# Antibody mutations against a DUF600 family protein

The target is a DUF600 family protein from Actinomycetes.

Target sequence: MTKPLGPEAQSEILSAITARLQMVLPAGWRHLQIDYTAVGDTVISGGLLRMENGGMVGVALPEDVDERFGALRAGMANPETGAWLHATYRLDYPDAATVEYDRQQMPLWDDAPSGADCTRELELYPRAAEFVPEWMRERLTSR

Starting antibody Fv, numbered sequentially along each chain: VH: QVQLQESGPGLVKPSQTLSLTCSFSGFSKKNRAVGVGWIRQPSGKGLEWLAYIFFAGNKFYNPSLKSRLTISKDTSKNQVSLKITSVTAADTAVYFCARTYNSRLDYWGQGTLVTVSS VL: DIQMTQSTSSLSASVGDRVTITCRASQRVYDYLAWYQQKPGKAVKLLIYYNPPSTSGVPSRFSGSGSGTDYTLTISSLQQEDFATYFCQQGFFDSGTFGQGTKLEIK

Backbone model:
């Protein structure tokens, strides 16, 4: 059982993510957006990187960065609103980072989240019925 | 087993809209840097990229053709579509769809020939 | 726009030869570059990319080298099945340009 993360602990994890990214991003990077999405045990993450010449490339996250987003998600869960399903992390050269979280919208996955994903999500991160999104309720009853 | 298959009209008259569909399967769900791209090749010529769409929603268009192109996806059908408006003979080509993964086109469809002719 | 140039449009070689095919970018591509193989009647195949590299499903005789603006594809011992057209492509999604292609023909 993990204890909830306070704001300082959340900030420390985000700072560790930023520091790690600064170590591995190629020379000439300018803007990185990471999307980390999860429902239950299913995680889909990745980044879009803009270079100094304006070019855009897709990048896979380092494994330890993925793990830190997972820890952040688990530590930010609460019994009323559950865990966030989507984190959008943006990093501007050299070190300006912002993050946004969404607890409600369905992740845009190739295969939409399954009923099993949704069942597992509520097992891991319970939430009040009023905070269960309509799309999630629909998948819990579709078999 | 990643698979992609193009479908299209075969023959289109000048000034009409060309509509293409890419049906795909077997895509990895572990990396958001996955999407689908469209590339074309006129007979005896090189490859020309047209558009990319990522499952995260981002879209990218070849700037020289952007005013004529629309790319979209239907995730429930595992399909990506491309429309090219106001076609001319210069749009006659084999059209490919391909999976873009981590900044490269790692799986391609077999291609579908589209001829623009009056 | 980043232009990709393959200065050799056609190259003749024999089975067993070592072959190099070159690609030059009009500006730095930061190793976001890939090589593709095209044979008539077959799907285009990804062979080599530099950032990050992958070796799955590609024979070891294919290798890539280069940096900055100059990149090469090498086939260390040419096989009958390697006669094809080879394209380089820079990997930026907003410009996605291909080289003109190099057709590798049997001598």
């Amino acid at each position: 059982m993990t204890k909830p993360l306070g704001p300082e602990a959340q900030s420390e994890i985000l700072s560790a993510i930023t520091a790690r990214l600064q170590m591995v991003l190629p020379a000439g990077w300018r803007h990185l957006q990471i999307d980390y999405t999860a429902v239950g045990d299913t995680v889909i993450s990745g980044g879009l990187l803009r270079m100094e010449n304006g070019g855009m490339v897709g990048v896979a996250l380092p494994e330890d960065v993925d793990e830190r987003f997972g820890a952040l998600r688990a530590g930010m869960a609460n019994p009323e609103t559950g865990a966030w399903l989507h984190a959008t992390y943006r990093l501007d050269y050299p070190d300006a980072a912002t993050v946004e979280y969404d607890r409600q919208q369905m992740p845009l996955w190739d295969d939409a989240p399954s009923g099993a994903d949704c069942t597992r999500e509520l097992e891991l991160y319970p939430r009040a019925a009023e905070f269960v999104p309509e799309w999630m309720r629909e998948r819990l009853t579709s078999r | 087993q990643v698979q992609l298959q193009e479908s299209g009209p075969g023959l289109v008259k000048p000034s009409q809209t060309l509509s293409l569909t890419c049906s795909f399967s077997g895509f990895s769900k572990k990396n958001r840097a996955v999407g689908v791209g469209w590339i074309r090749q006129p007979s005896g010529k090189g490859l020309e990229w047209l558009a990319y769409i990522f499952f995260a929603g981002n879209k990218f268009y070849n700037p020289s053709l952007k005013s004529r192109l629309t790319i979209s996806k239907d995730t429930s059908k595992n399909q990506v579509s491309l429309k090219i408006t106001s076609v001319t003979a210069a749009d006659t080509a084999v059209y490919f769809c391909a999976r873009t993964y981590n900044s490269r086109l790692d799986y391609w469809g077999q291609g579908t020939l589209v001829t623009v002719s009056s | 726009d980043i232009q990709m140039t393959q200065s050799t449009s056609s190259l003749s070689a024999s089975v067993g030869d070592r072959v190099t095919i070159t690609c030059r970018a009009s500006q730095r591509v930061y190793d976001y570059l890939a090589w593709y193989q095209q044979k008539p009647g077959k799907a285009v195949k990804l062979l080599i990319y530099y950032n990050p590299p992958s070796t799955s499903g590609v024979p070891s005789r294919f290798s890539g080298s280069g940096s900055g603006t100059d990149y090469t594809l090498t086939i260390s011992s040419l096989q009958q099945e390697d006669f094809a057209t080879y394209f380089c492509q820079q990997g930026f999604f907003d410009s996605g340009t291909f080289g003109q292609g190099t057709k590798l023909e049997i001598k």

All structures and binding outcomes here are computed predictions, not measurements.

## Heavy-chain Arg32Glu and Ser103Thr, light-chain Tyr30Arg

Problem: In the starting parent sequence, heavy-chain Arg32 lies against target Asp35 and the Ile44–Gly46 strand, while Ser103 contacts target Val57 and Gly58. Light-chain Tyr30 meets target Gly28, Met51 and Glu52. Would these mutations mature affinity?

Solution: No, they sharply erode predicted affinity, and no reliable pose emerges. Glutamate may be repelled by target Asp35, though any of the three could contribute.

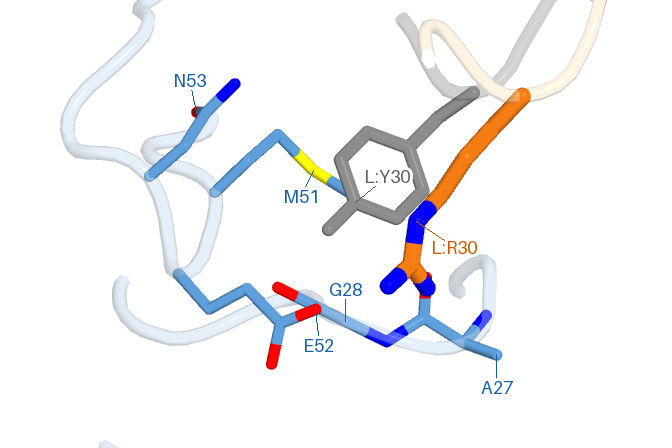
Light-chain Tyr30Arg overlaid on the parent pose near target Met51 and Glu52, with the old side chain gray, the new one orange and target residues blue. Each close-up shows one of several predicted models, with close polar atoms joined by dashes; the text goes by what most predictions agree on, which may be fewer bonds.

## Heavy-chain Phe27Ser and Phe60Arg

Problem: Phe27 in CDR-H1 has no steady target contact, while Phe60 in CDR-H2 rests on target Met56. Is binding lost with these mutations?

Solution: Yes, predicted binding declines steeply, leaving the pose uncertain. A charged arginine probably suits the nonpolar methionine poorly, and serine may weaken the internal support of CDR-H1.

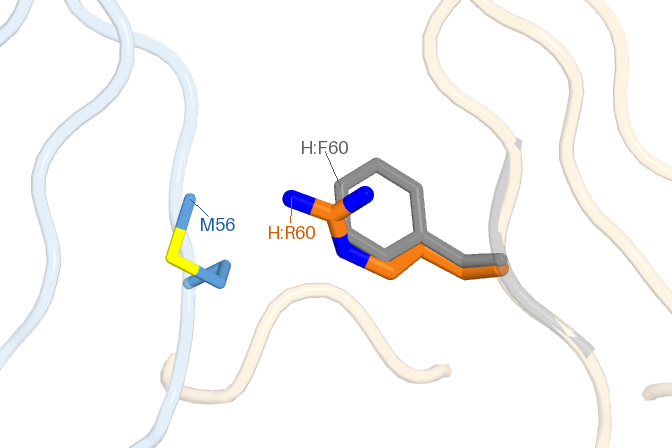
Heavy-chain Phe60Arg overlaid on the parent pose beside target Met56.

## Heavy-chain Arg32Val, light-chain Tyr30Met

Problem: Heavy-chain Arg32 touches target Asp35 and pairs backbones with target Ser45. Light-chain Tyr30 hydrogen-bonds to target Glu52. If these mutations were the only differences from the parent sequence, would binding remain the same?

Solution: No, it is predicted to decrease greatly. The mutant cannot be placed reliably, but losing both the positive charge near target Asp35 and the tyrosine hydroxyl is a plausible cause.

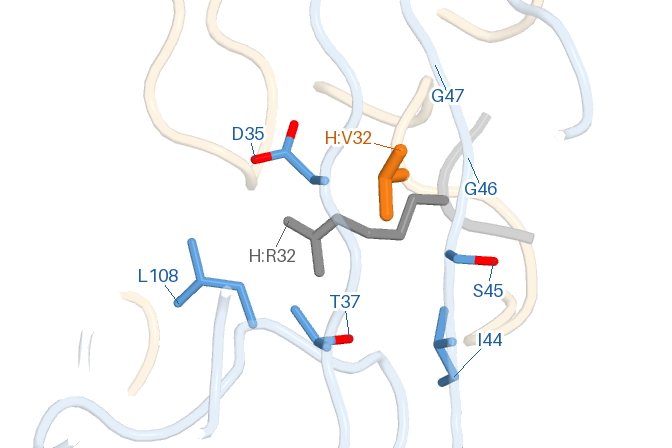
Heavy-chain Arg32Val near target Asp35, Ile44 and Ser45.

## Light-chain Val29Ile and Phe93Val

Problem: Val29 makes no consistent target contact. Phe93 in CDR-L3 pairs backbones with target Met56 and covers target Val57 and Gly58. Is this mutant an improvement over the parent sequence?

Solution: No, it is a large step backward in predicted binding, with no dependable pose. Valine may be too small to cover this strand, or the extra bulk of Ile29 may disturb CDR-L1.

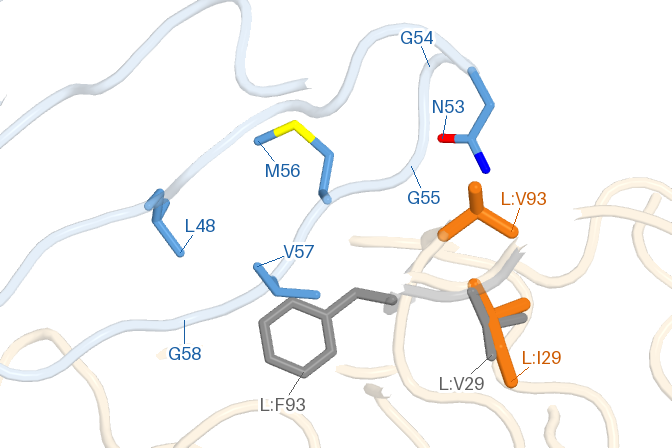
Light-chain Phe93Val and Val29Ile overlaid on the parent pose, with target Met56, Val57 and Gly58.

## Heavy-chain Phe60Val, light-chain Gly91Gln

Problem: Heavy-chain Phe60 leans on target Met56, and light-chain Gly91 grazes target Met56 and Val57. Claim: this mutant and the parent sequence bind about equally. True or false?

Solution: False; the mutant is predicted to bind worse. Its contacts are uncertain, but valine may fall short of the methionine, while glutamine may crowd a space where glycine fits.

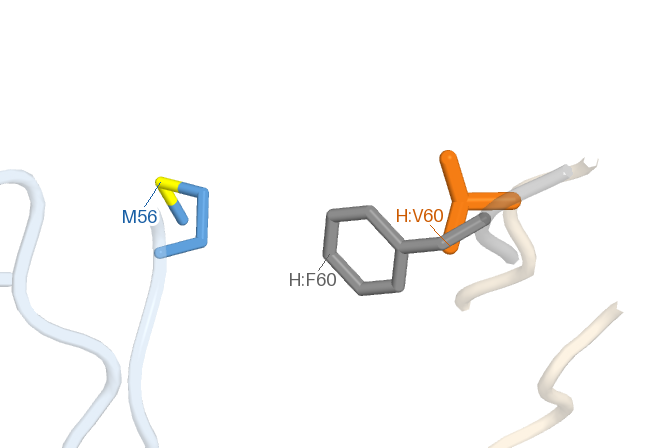
Heavy-chain Phe60Val overlaid on the parent pose beside target Met56.

## Heavy-chain Lys29Glu and Phe60Tyr

Problem: Lys29 brushes target Val43 and Ile44, and Phe60 contacts target Met56. How would these mutations change engagement with the target?

Solution: They weaken predicted engagement, and no clear pose forms. Glutamate may be unwelcome near the target's acidic Asp110–Asp111 loop, and the added hydroxyl may fit poorly against methionine.

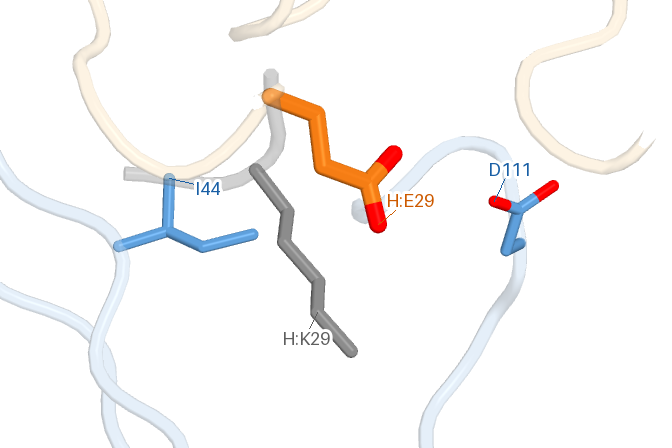
Heavy-chain Lys29Glu near target Ile44 and Asp111.

## Heavy-chain Lys29Val and Lys30Gln, light-chain Phe93Gln

Problem: Both heavy-chain lysines skim the target strand around Ile44, while light-chain Phe93 covers target Val57 and Gly58. Would these count as affinity-maturing changes?

Solution: No, computed affinity erodes badly, and the pose is unresolved. Likely costs include less positive charge facing an acidic target and a polar amide on a hydrophobic patch.

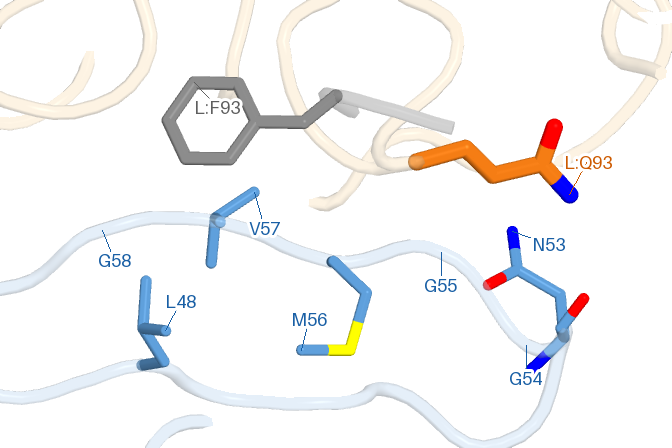
Light-chain Phe93Gln overlaid on the parent pose near target Met56, Val57 and Gly58.

## Heavy-chain Asn31Asp, light-chain Tyr32Leu

Problem: Heavy-chain Asn31 lightly touches target Ile44–Gly46 and Ala60. Light-chain Tyr32 sits against target Met51 and Val57. Is binding lost with this pair?

Solution: No, predicted binding is preserved, though the mutations are not carried forward. Light-chain Leu32 keeps both contacts, suggesting that nonpolar bulk suffices there, and heavy-chain Asp31 stays peripheral. Heavy-chain Tyr101 now reaches target Ala60, and light-chain Asp94 reaches target Met56.

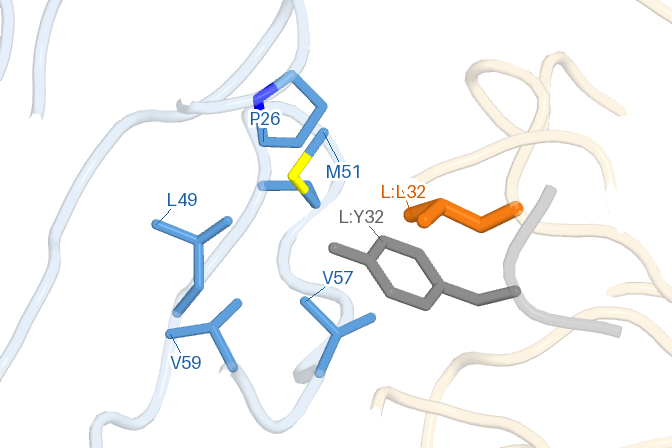
Light-chain Tyr32Leu near target Met51 and Val57.

## Heavy-chain Phe55Tyr, light-chain Tyr30Pro

Problem: Heavy-chain Phe55 rests on target Asp110. Light-chain Tyr30 lies across target Gly28, Met51 and Glu52. With only these differences from the parent sequence, would binding remain the same?

Solution: No, it is expected to decrease, and the model gives no trustworthy pose. Proline cannot supply tyrosine's hydrogen bond to target Glu52 and may bend CDR-L1, although the heavy-chain mutation could also matter.

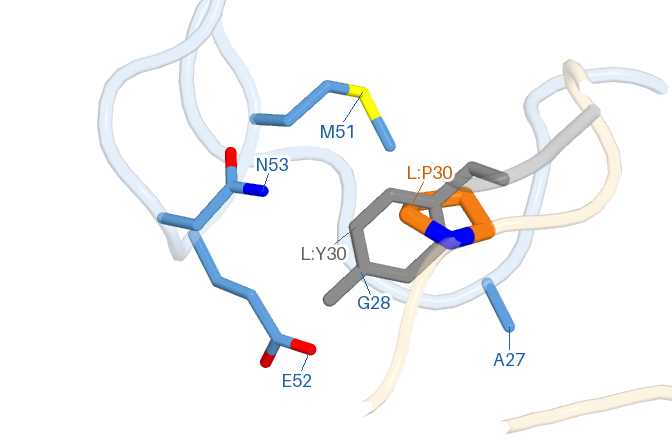
Light-chain Tyr30Pro near target Gly28, Met51 and Glu52.

## Heavy-chain Phe55Ile, light-chain Gln27Leu

Problem: Heavy-chain Phe55 contacts target Asp110, and light-chain Gln27 just reaches target Asn53. Does this mutant improve on the parent sequence?

Solution: No, predicted binding is on par, and the parent sequence stays. Heavy-chain Ile55 only grazes target Asp110, and light-chain Leu27 has no steady partner, so neither original contact seems essential.

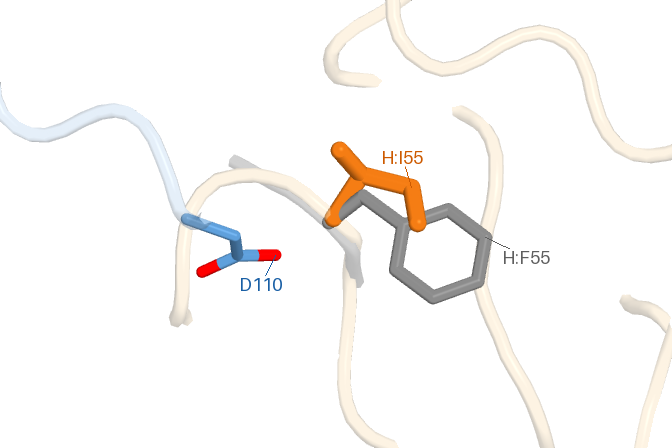
Heavy-chain Phe55Ile beside target Asp110, with the parent overlaid on the mutant's pose.

## Light-chain Asn51Tyr and Phe93Ile

Problem: Asn51 in CDR-L2 has no stable target contact, while Phe93 lies along target Met56–Gly58. Claim: this mutant and the parent sequence bind about equally. True or false?

Solution: False; the mutant is predicted to bind better and becomes the parent sequence. Tyr51 meets target Pro26 and hydrogen-bonds to the backbone of target Val24. Ile93 keeps the backbone pairing and nestles against target Met56 and Val57. Light-chain Gln27 gains a hydrogen bond to target Asn53, while heavy-chain Ser103 loses its packing against target Val57.

Isoleucine may offer nonpolar bulk that valine and glutamine cannot match, but the gain could equally come from the tyrosine.

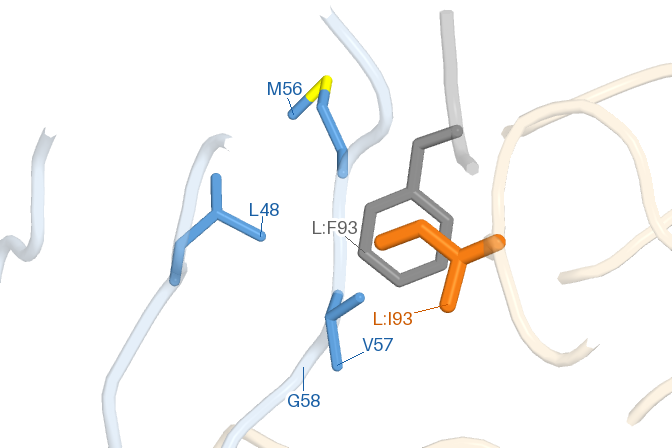
Light-chain Phe93Ile near target Leu48, Met56 and Val57.

## Heavy-chain Arg32Tyr and Asn102Val, light-chain Tyr51Asn

Problem: Heavy-chain Arg32 contacts target Asp35, Ser45 and Gly46, and Asn102 in CDR-H3 hydrogen-bonds to the backbone of target Ala60. Light-chain Tyr51 touches target Val24 and Pro26. How would these mutations change engagement?

Solution: They greatly weaken predicted engagement, leaving no convincing pose. Removing the charge near target Asp35 and undoing the light-chain tyrosine's contacts may both hurt. The effect of Asn102Val cannot be separated from theirs.

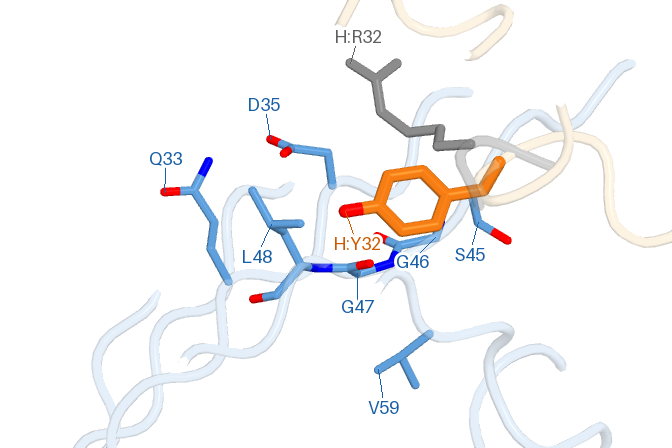
Heavy-chain Arg32Tyr overlaid on the parent pose near target Asp35, Ser45 and Gly46.

## Heavy-chain Lys30Arg, light-chain Tyr51Arg

Problem: Heavy-chain Lys30 now rests on target Ile44 and pairs backbones with target Ser45. Light-chain Tyr51 contacts target Val24 and Pro26. Would these mutations mature affinity?

Solution: Yes, they mature predicted affinity, and both enter the parent sequence. Heavy-chain Arg30 keeps the backbone bond and reaches target Thr42. Light-chain Arg51 stays on target Pro26 but loses the bond to target Val24. These contacts do not clearly explain the gain, though added positive charge may suit the acidic target.

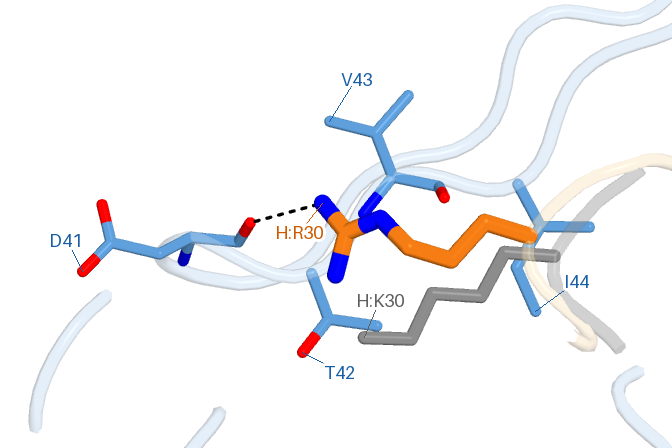
Heavy-chain Lys30Arg near target Asp41, Thr42 and Ile44.

## Heavy-chain Phe54Leu, Thr100Leu and Asn102Val

Problem: Phe54 and Thr100 lack steady target contacts, while Asn102 hydrogen-bonds to the backbone of target Ala60. If only these residues changed, would binding remain the same?

Solution: No, it is predicted to increase, and all three mutations are carried forward. Val102 settles on target Gly58, Leu54 brushes target Leu48, and Leu100 has no steady partner. Heavy-chain Lys29 gains a salt bridge to target Asp110, against which heavy-chain Phe55 also settles. Some packing is lost, including that of heavy-chain Arg32 against target Gly46. The loops may be seating better as a whole, and no single mutation can take the credit.

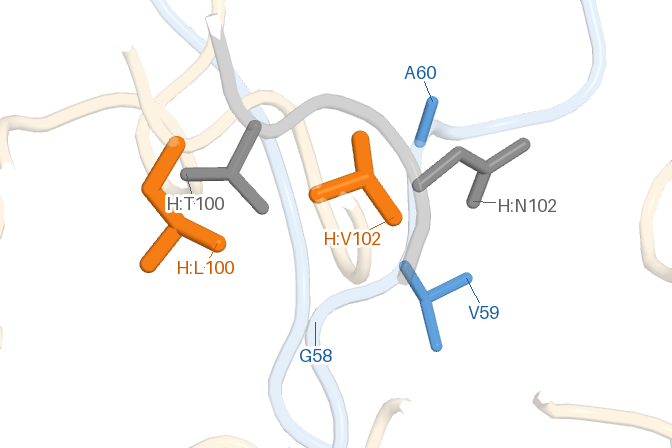
Heavy-chain Asn102Val and Thr100Leu with target Gly58, Val59 and Ala60.

## Heavy-chain Lys29Leu, Arg30Lys and Arg32Phe

Problem: Lys29 forms salt bridges with target Asp110 and Asp111. Arg30 and Arg32 pair backbones with target Ser45, and Arg32 also touches target Asp35 and Ile44. Is this mutant an improvement over the parent sequence?

Solution: No, it is a step backward in predicted binding and is not kept. Leu29 touches target Ile44 and Asp110 without salt bridges, and Lys30 loses the backbone bond. Phe32 keeps its own and spreads onto target Thr37 and Gly46. Heavy-chain Thr75 loses a hydrogen bond to target Asp110, and Val102 slips off target Gly58. The added nonpolar contact apparently cannot repay the lost polar interactions.

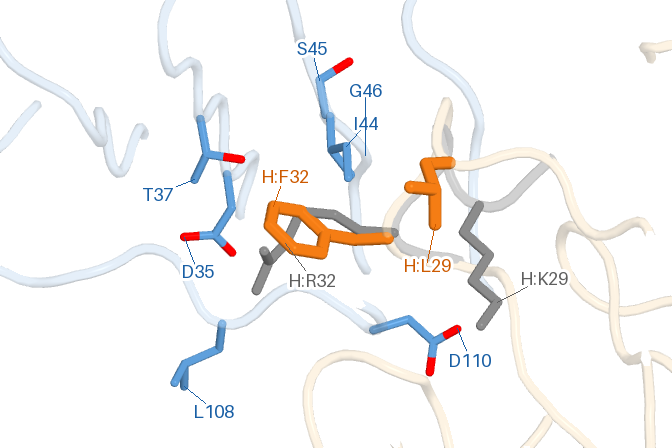
Heavy-chain Arg32Phe and Lys29Leu near target Asp35, Ile44 and Asp110.

## The resulting antibody and what the target wants

The best design carries heavy-chain Lys30Arg, Phe54Leu, Thr100Leu and Asn102Val with light-chain Asn51Arg and Phe93Ile. It is predicted to bind far better than the start, with a confidently modelled interface.

Final sequence: VH: QVQLQESGPGLVKPSQTLSLTCSFSGFSKRNRAVGVGWIRQPSGKGLEWLAYILFAGNKFYNPSLKSRLTISKDTSKNQVSLKITSVTAADTAVYFCARLYVSRLDYWGQGTLVTVSS VL: DIQMTQSTSSLSASVGDRVTITCRASQRVYDYLAWYQQKPGKAVKLLIYYRPPSTSGVPSRFSGSGSGTDYTLTISSLQQEDFATYFCQQGFIDSGTFGQGTKLEIK

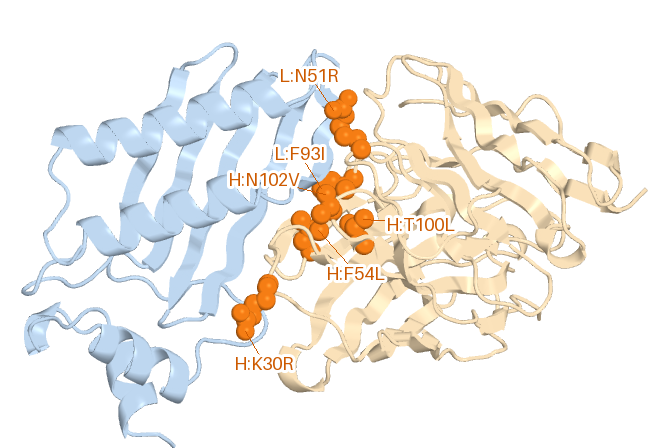
The final complex, with the target pale blue, the antibody pale orange and side chains that differ from the start as orange spheres.

The predictions favor a positively charged CDR-H1: heavy-chain Lys29 facing target Asp110 and Asp111, and arginines at heavy-chain positions 30 and 32 whose backbones pair with target Ser45.

Around target Met51 and Met56–Gly58, they favor hydrophobic side chains, supplied by heavy-chain Phe60 and Val102 and light-chain Phe92 and Ile93. At the rim of this patch, light-chain Tyr30 hydrogen-bonds to target Glu52, light-chain Asp94 forms a salt bridge with target Arg50, and light-chain Arg51 reaches target Pro26. Aromatic rings appear optional at light-chain position 32 and heavy-chain position 55, where leucine and isoleucine respectively are tolerated.

The predictions disfavor stripping positive charge from CDR-H1, replacing heavy-chain Phe60 or light-chain Tyr30, and putting a small or polar residue at light-chain position 93. Because every mutant combines mutations, each of these preferences remains an inference.